# Interface replacements in a minibinder against Endonuclease III

Target, Endonuclease III from Bacillota: MDLIQHQRMDKNFENLKVLTRTYHQFSQQRTTAINQLTAVIDQVMPSFANIFKSISCKTSLELLIRYPSPKSILSAPEKEVIELIKNTSRGSLEYASKKYLLLLESAREGIATGILLEAYEHIIMVHAQHLRNIDVQLDTLSKKIHELGITIPEVQLLQSIPGIGPTLAPVLAAEIGKIEKFKSSKQLVAYCGIDPSVMQSGKFLGTKNKLTKRGSIYIRKALYMAATVAIRHNPNGSYSNKVIYDYYQKKIQSKAKKQALGAIMNKLVRIIYSVLKNQQPFVLITPEEQVRMYQRNMQIVA

Starting binder: ERRGKSLDLPPEEAVEYLRALLPRLREVAAAIPPGDDAEFEFRGVRVTLYGDVVAIKTKGKPAYTSIDSIEELE

The predicted pose of the binder on its target:
């Protein structure tokens, strides 16, 4: 790899980090916006939150933007409301008609028991528009993260590790950066803030490693999520990562689930180090995988 | 080129390899500081220990197991 290509790889990691960290920041803003909208809806039409999957789903937001009060819902043409529900939910006409009846019940309850100040109509619309705008921004960031991620080999390599998918791989790749700055898997563990001494103390405080504190937060969250996925059964009862699963089963016999997941995060980091250092995808060595590899090799030698 | 540097064996022989490897893994792990990495060769195959994660060289790429997973073969 020449110097120019090496400098382009550095910029790609930095750009990815800016995007993934910004995505995380807007995700936190989304949570706040949901809480604010919920607080207002609880005063005006408290049963509205129970009609759809969530108050923050596309159908709920579009309804609140178009019909931001009990009165506006009750006066709206039935056909227009049902069509909006059908189009935004991609549901059947029967589904949309059933939800419309629940919406009418919620609006009638709001008239009877809710606060009917004219200002709340405006405030509901503003909060719903704000949340929808955050969702648009997150979607745009997600697409840009994906577009950049497919040009970064490390993002694809990390996805070969069970528990690390398209959402987590860009975060981990960006926060780790160039793998050659770590001389061992132990150094990467320390960088992530999951050193055995920290995990054994029961305190996840990286006070002794100031250089990794900000990176540790994003990496630790991503690793925790990856660990929870890595220990799940497939629907057929098989396990996607026997290395992780066998270890987890031993640890939960003597430790709390959170402590066991911390140990899983450590093991995941060591796998990540090897995959990135060798620039080769994760492959599990089990009797079943050996049979599959042996059969493939016999076909190639033809 | 010879295939002796990569683990590419029938399933029964691969299981025997892993069982035979276990004492060597324990010896290497005991000889280094806890959590450190080590690289060695066993029966002509390159093996790397990352803490207790085991990477074994196969046709051009490492394949992964752990000391715990190998112990389940006993």
């Amino acid at each position: 790899m020449d110097l120019i290509q090496h400098q382009r790889m550095d910029k790609n990691f930095e750009n990815l980090k800016v995007l993934t960290r910004t995505y995380h920041q807007f995700s936190q803003q989304r949570t706040t916006a949901i809480n604010q909208l919920t607080a207002v809806i609880d005063q005006v039409m408290p049963s509205f939150a129970n009609i759809f999957k969530s108050i923050s789903c596309k159908t709920s937001l579009e309804l609140l933007i178009r019909y931001p009060s009990p009165k506006s819902i009750l006066s709206a043409p039935e056909k227009e409301v049902i069509e909006l529900i059908k189009n935004t939910s991609r549901g059947s006409l029967e589904y949309a008609s059933k939800k419309y009846l629940l919406l009418l019940e919620s609006a009638r309850e709001g008239i009877a028991t809710g606060i009917l100040l004219e200002a709340y109509e405006h405030i509901i619309m503003v909060h719903a528009q704000h949340l929808r705008n955050i969702d648009v921004q997150l979607d745009t960031l997600s697409k840009k993260i994906h577009e950049l991620g497919i040009t970064i080999p490390e993002v694809q390599l990390l996805q070969s590790i069970p528990g690390i998918g398209p959402t987590l791989a860009p975060v981990l790749a960006a926060e780790i950066g160039k793998i050659e700055k770590f001389k061992s898997s132990k150094q990467l563990v320390a960088y992530c803030g999951i050193d055995p001494s920290v995990m054994q103390s029961g305190k996840f405080l990286g006070t002794k490693n100031k250089l990794t504190k900000r990176g540790s937060i994003y990496i630790r969250k991503a690793l925790y999520m990856a660990a929870t996925v890595a220990i799940r059964h497939n629907p057929n009862g098989s396990y996607s990562n026997k290395v992780i699963y066998d270890y987890y089963q031993k640890k939960i016999q003597s430790k709390a689930k959170k402590q066991a997941l911390g140990a899983i995060m450590n093991k995941l980091v060591r796998i990540i180090y090897s995959v990135l250092k060798n620039q080769q995808p994760f492959v599990l060595i089990t009797p079943e995988e050996q049979v599959r590899m042996y059969q493939r090799n016999m076909q190639i030698v033809a | 080129e010879r295939r002796g540097k990569s683990l590419d064996l029938p399933p029964e022989e691969a299981v025997e390899y892993l069982r035979a490897l276990l004492p060597r893994l324990r010896e290497v792990a005991a000889a280094i500081p806890p959590g450190d990495d080590a690289e060695f060769e066993f029966r002509g195959v390159r093996v790397t220990l990352y803490g207790d994660v085991v990477a074994i060289k196969t046709k051009g790429k490492p394949a992964y197991t752990s000391i715990d997973s190998i112990e389940e073969l006993e």

All structures and binding outcomes described here come from computation, not experiment.

## Strand contacts and their flanks

Design 1 applies D37->L/I56->V to the starting binder, the initial baseline. What this pair does is sharply reduce predicted binding. Binder D37, on strand 1, hydrogen-bonds to target S185 and forms a salt bridge with target R270, while I56 on strand 3 only grazes target I285. The variant has no reliable placement. Leucine cannot supply the aspartate's polar bonds, making it the likelier cause.

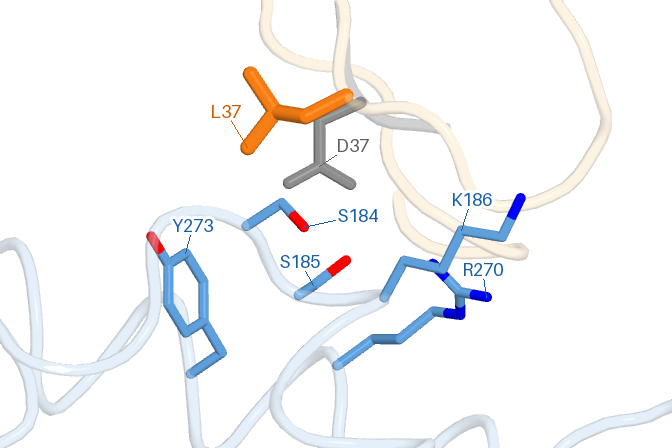
D37->L is overlaid on the baseline pose near target S185 and R270, with the old side chain gray, the new one orange and target residues blue. Dashes in these pictures mark polar contacts in a single prediction; some don't hold up in repeat predictions, and the text doesn't count them.

Design 2, the T65->S/D68->E variant, is predicted to bind better and becomes the baseline. On binder strand 4, serine loosens the threonine's packing against target I285. On helix 2, the glutamate keeps contact with target Y247, lies against K250 and moves its salt bridge from K250 to K267. Its extra reach may explain the gain, although neither replacement is tested alone.

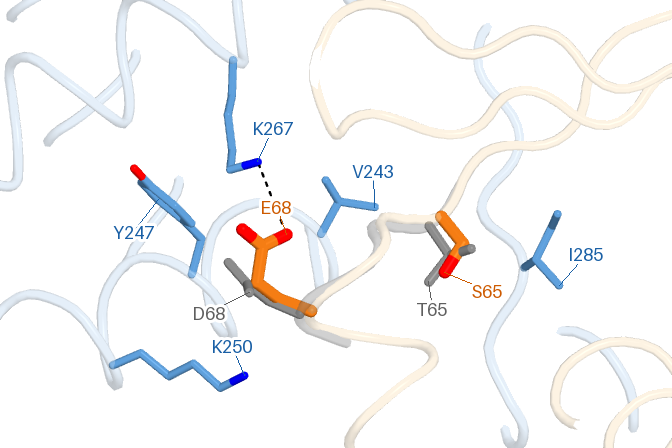
T65->S/D68->E is shown with target Y247, K250, K267 and I285.

If L18->I/P62->I is made, as in design 3, binding is likely to be poorer. Binder position 18, on helix 1, remains peripheral. On strand 4, I62 keeps the proline's contacts with target N278 and Q280 and adds a backbone hydrogen bond to V283. Losses elsewhere may outweigh this, including binder K61's contact with target Q280 and binder S69's hydrogen bond to target D246.

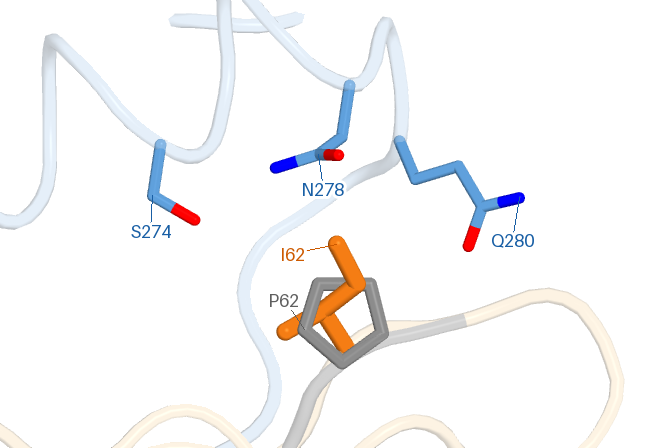
P62->I is shown with target S274, N278 and Q280.

For design 4, K61->E/Y64->N, predicted affinity declines from the baseline. Both replacements lie on binder strand 4. Position 61 switches from target Q280 to V283. Asparagine preserves the tyrosine's hydrogen bonds to target S274, V283 and I285 but not its packing against S274 and V275, suggesting that the ring's bulk matters. Binder D37 and Y50 also lose contacts with target R270.

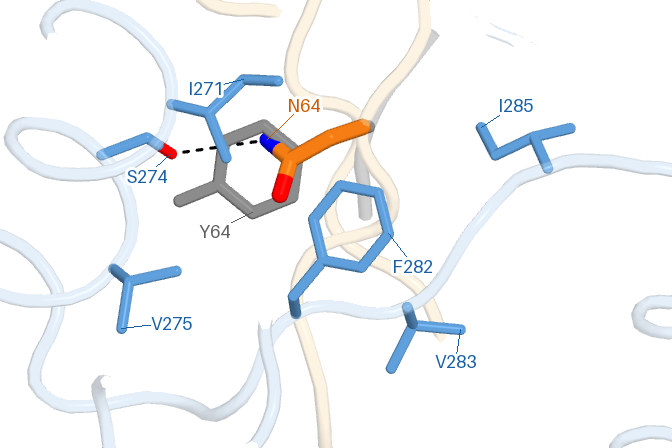
Y64->N is shown with target S274, V275, F282, V283 and I285.

Relative to the baseline, D8->K/K61->V (design 5) seems to disfavor complex formation in the model. Binder loop residue D8 hydrogen-bonds to target N297, and binder K61 rests against target Q280. Neither new side chain finds a lasting partner. The binder shifts and gives up packing against target I285, Q290 and Y294, which may compound the loss.

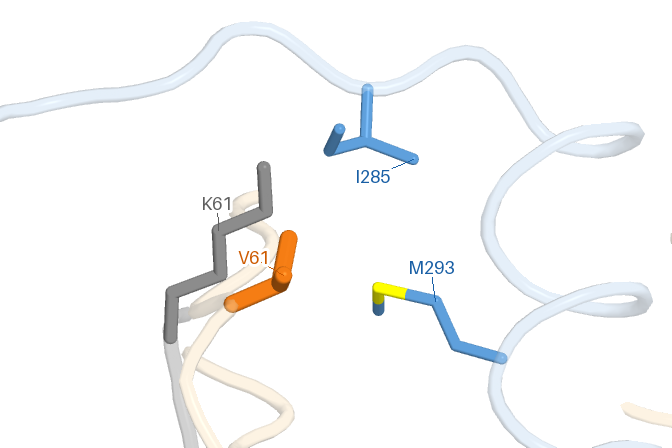
K61->V is shown with target I285 and M293, with the earlier binder overlaid on the new pose.

What P10->L/Y64->H does in design 6 is greatly weaken predicted binding. In the baseline, binder loop residue P10 meets target Y294, and binder Y64 sits against target S274, V275 and F282. No dependable complex emerges for the variant. Histidine may fill the tyrosine's site poorly, or removing proline may loosen the loop.

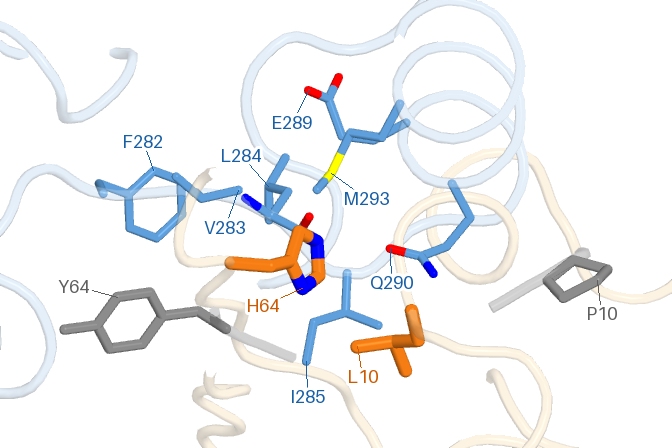
P10->L/Y64->H is overlaid on the baseline pose near target F282, V283, I285 and M293.

Design 7, the P62->Y/S65->A variant, is predicted to bind worse and is dropped. Locally, binder strand 4 changes little: tyrosine still contacts target N278 and Q280, and alanine sits more snugly against target I285 than serine does. The cost may lie elsewhere, since binder Y50 moves its hydrogen bond from target S274 to N278 and binder K61 leaves target Q280.

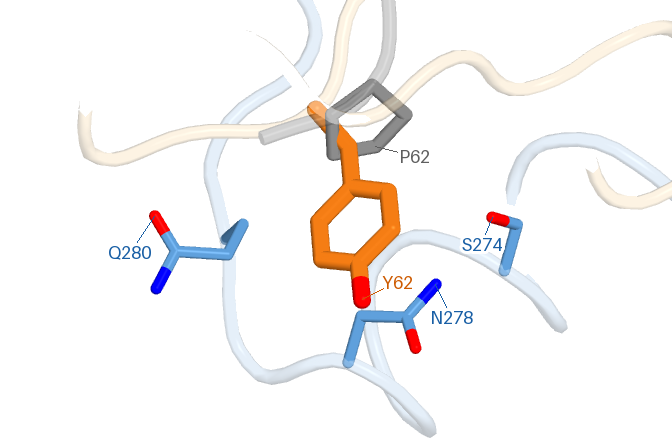
P62->Y is shown with target S274, N278 and Q280.

## The target's basic patch and adjoining surface

With D36->A/V53->A (design 8), binding is expected to be far poorer. Binder loop residue D36 pairs with target K186, and V53 on strand 3 lies against target K267. The variant cannot be placed with confidence. The alanines remove both a complementary charge and some packing surface, and either loss could be responsible.

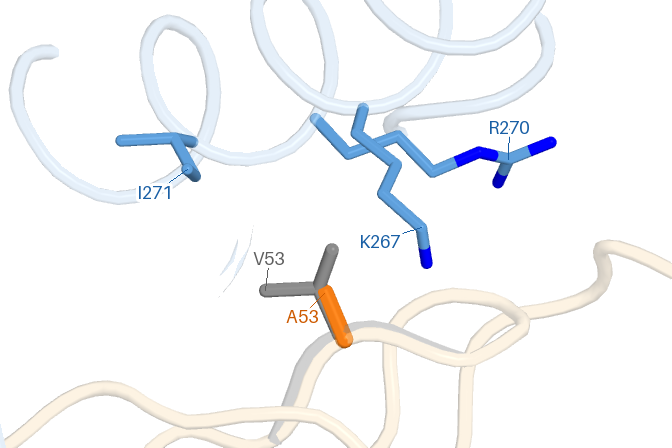
V53->A is overlaid on the baseline pose near target K267, R270 and I271.

For design 9, V53->E/S66->F, predicted affinity falls far below the baseline. The glutamate keeps the valine's contact with target K267 and adds a salt bridge to it. On binder strand 4, however, phenylalanine loses the serine's contact with target V243 and only brushes V283 and I285. The binder shifts, and its E68 leaves target Y247. The large ring may fit poorly, but its effect is not isolated.

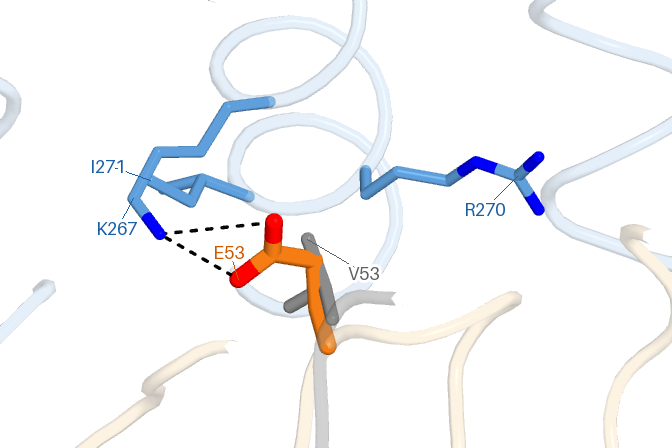
V53->E is shown with target K267, R270 and I271.

Compared with the baseline, Y50->G/E72->K (design 10) is predicted to strongly disfavor complex formation. Binder Y50, on strand 2, spans target S185, R270, Y273 and S274 and hydrogen-bonds to the last, whereas E72 on helix 2 only skims target D246 and K250. The variant's placement is uncertain. Losing the ring is the more plausible cause, though the new lysine might also repel target K250.

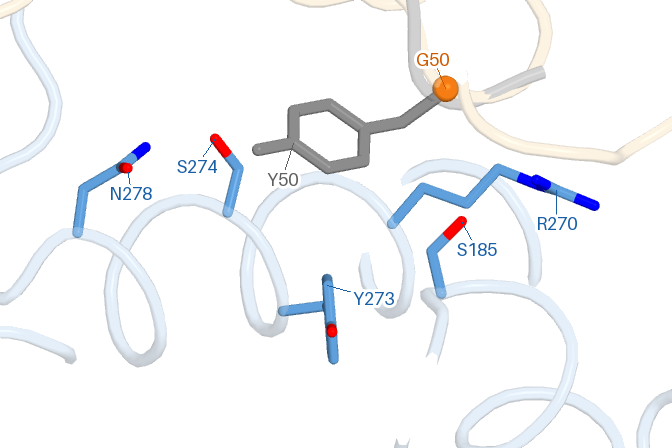
Y50->G is shown with target S185, R270, Y273 and S274.

In design 11, the effect of A63->E/Y64->K is a steep drop in predicted binding. On baseline strand 4, A63 touches target I285 and Y64 lies against target V275 and F282. The variant yields no credible pose, perhaps because charged groups suit this nonpolar surface badly. Asparagine, histidine and lysine at binder position 64 all accompany declines, though each comes with a second replacement.

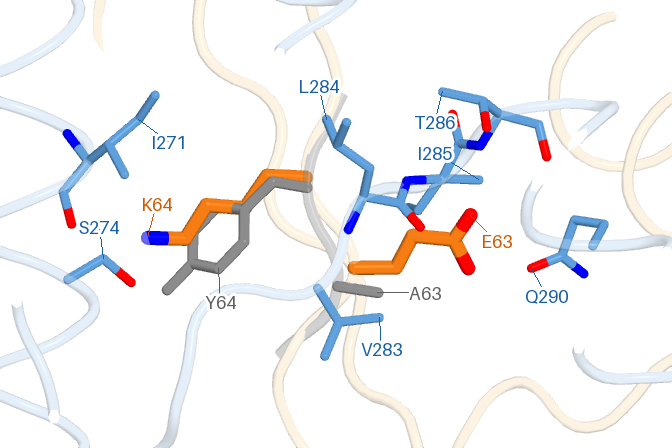
A63->E/Y64->K is overlaid on the baseline pose near target S274, V283 and I285.

Design 12, the L7->V/D36->L variant, is set aside, with far worse predicted binding. Both binder positions lie in loops. Valine shortens a side chain that contacts target I285, and leucine cannot reproduce the aspartate's salt bridge with target K186. As in design 8, no trustworthy complex results, which points to the shared loss of D36 without proving it.

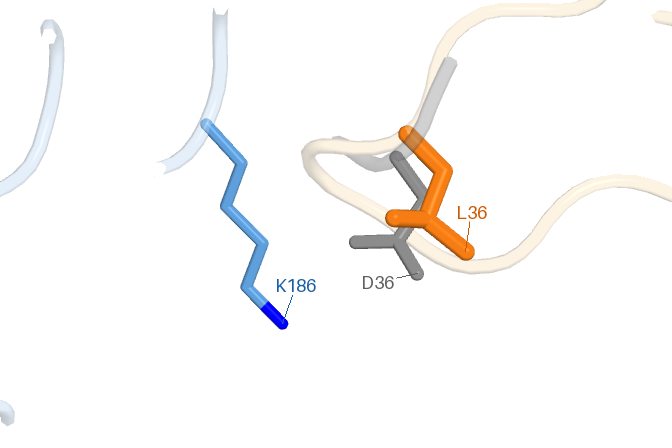
D36->L is shown with target K186.

## The rim of the interface

If K5->W/A14->R is made, as in design 13, binding is predicted to be better, and this design becomes the baseline. Binder loop residue K5 has no stable partner, whereas tryptophan reaches target I285. On helix 1, arginine trades the alanine's packing against target Q290 for a hydrogen bond to the I285 backbone. Binder L7 also gains contact with target V283, and binder Y64 bonds to the backbone of target V275. Together, these gains appear to outweigh the lost bond between binder D8 and target N297.

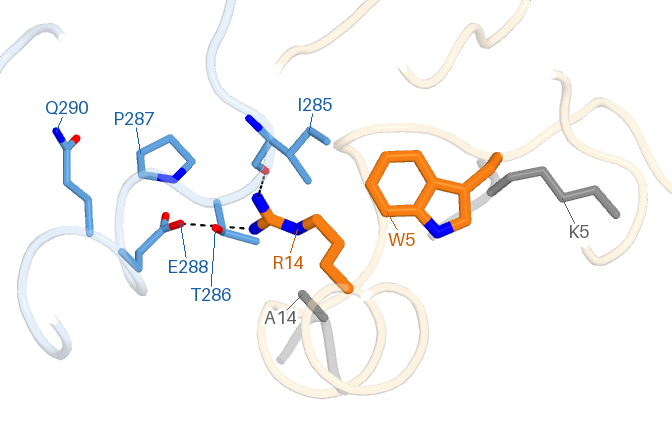
K5->W/A14->R is shown with target I285, P287 and Q290.

For design 14, A55->M/E74->D, predicted affinity shows no real departure from the baseline, which is retained. On binder strand 3, alanine barely reaches target S274, and methionine adds only a glancing contact with target N278. The binder's terminal residue has no steady partner in either form, consistent with the neutral result.

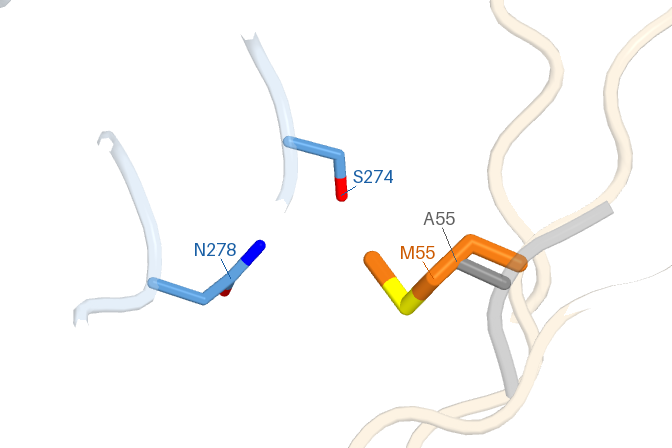
A55->M is shown with target S274 and N278.

Relative to the baseline, D36->R/E68->R (design 15) seems to strongly disfavor the modelled complex. Binder D36 normally pairs with target K186, and binder E68 lies against target Y247. The variant has no well-defined pose. Both replacements reverse a charge near target lysines, so repulsion is a reasonable inference.

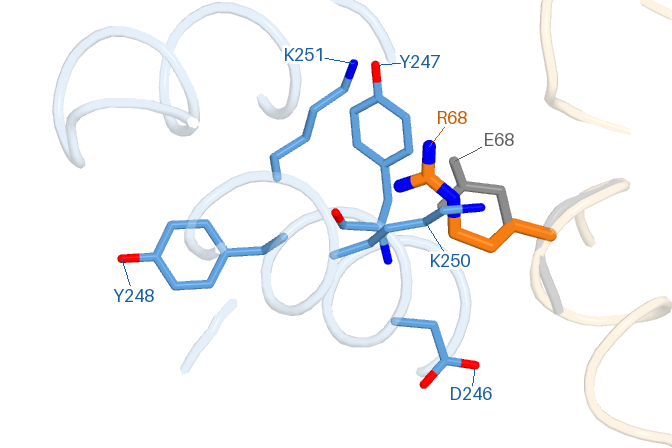
E68->R is overlaid on the baseline pose near target D246, Y247 and K250.

What V15->W/G60->Q does in design 16 is greatly reduce predicted binding. On binder helix 1, tryptophan reaches target P287 and V291, where valine has no lasting contact. The loop glutamine loses the glycine's faint contact with target Q280. Meanwhile, binder R14 and L18 lose their hold on target I285, and binder K57 loses its hydrogen bond to target N278. The added packing may displace more useful interactions.

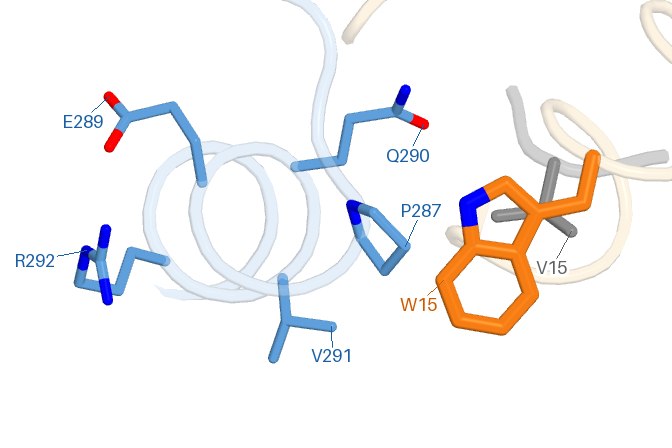
V15->W is shown with target P287, Q290 and V291.

## The interface as a whole

Design 13 is the best overall. It carries K5->W/A14->R/T65->S/D68->E, has a confidently modelled interface and is predicted to bind far better than the starting binder.

Final binder: ERRGWSLDLPPEERVEYLRALLPRLREVAAAIPPGDDAEFEFRGVRVTLYGDVVAIKTKGKPAYSSIESIEELE

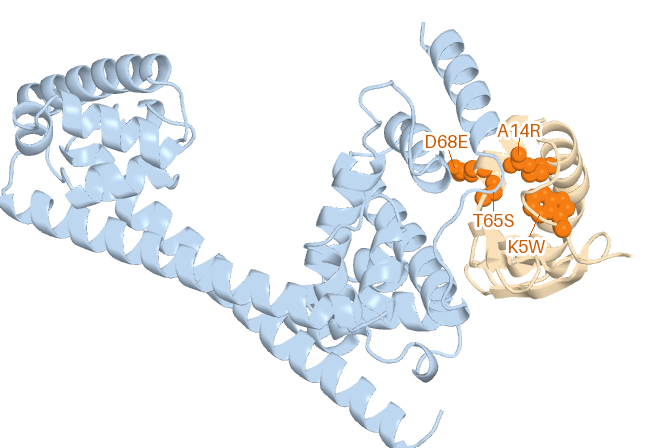
The final complex is shown with the target pale blue, the binder pale orange and side chains that differ from the start as orange spheres.

The predictions favor acidic binder side chains facing the target's basic residues: D36 at K186, D37 at R270 and the untested D52 at K267. They favor tyrosines at binder positions 50 and 64, which combine broad packing with hydrogen bonds to target S274, while the Y64 backbone pairs with target V283 and I285. Binder K61 and P62 appear best retained. Around this core, the favored pairs are a tryptophan at 5 with an arginine at 14, both engaging target I285, and a serine at 65 with a glutamate at 68.

Because every replacement is tested in a pair, these assignments remain inferences. The predictions argue against removing or reversing the acidic charges at 36 and 37, replacing either tyrosine, placing charges at 63 and 64, and adding bulk at 15 or 66 that may disturb established contacts.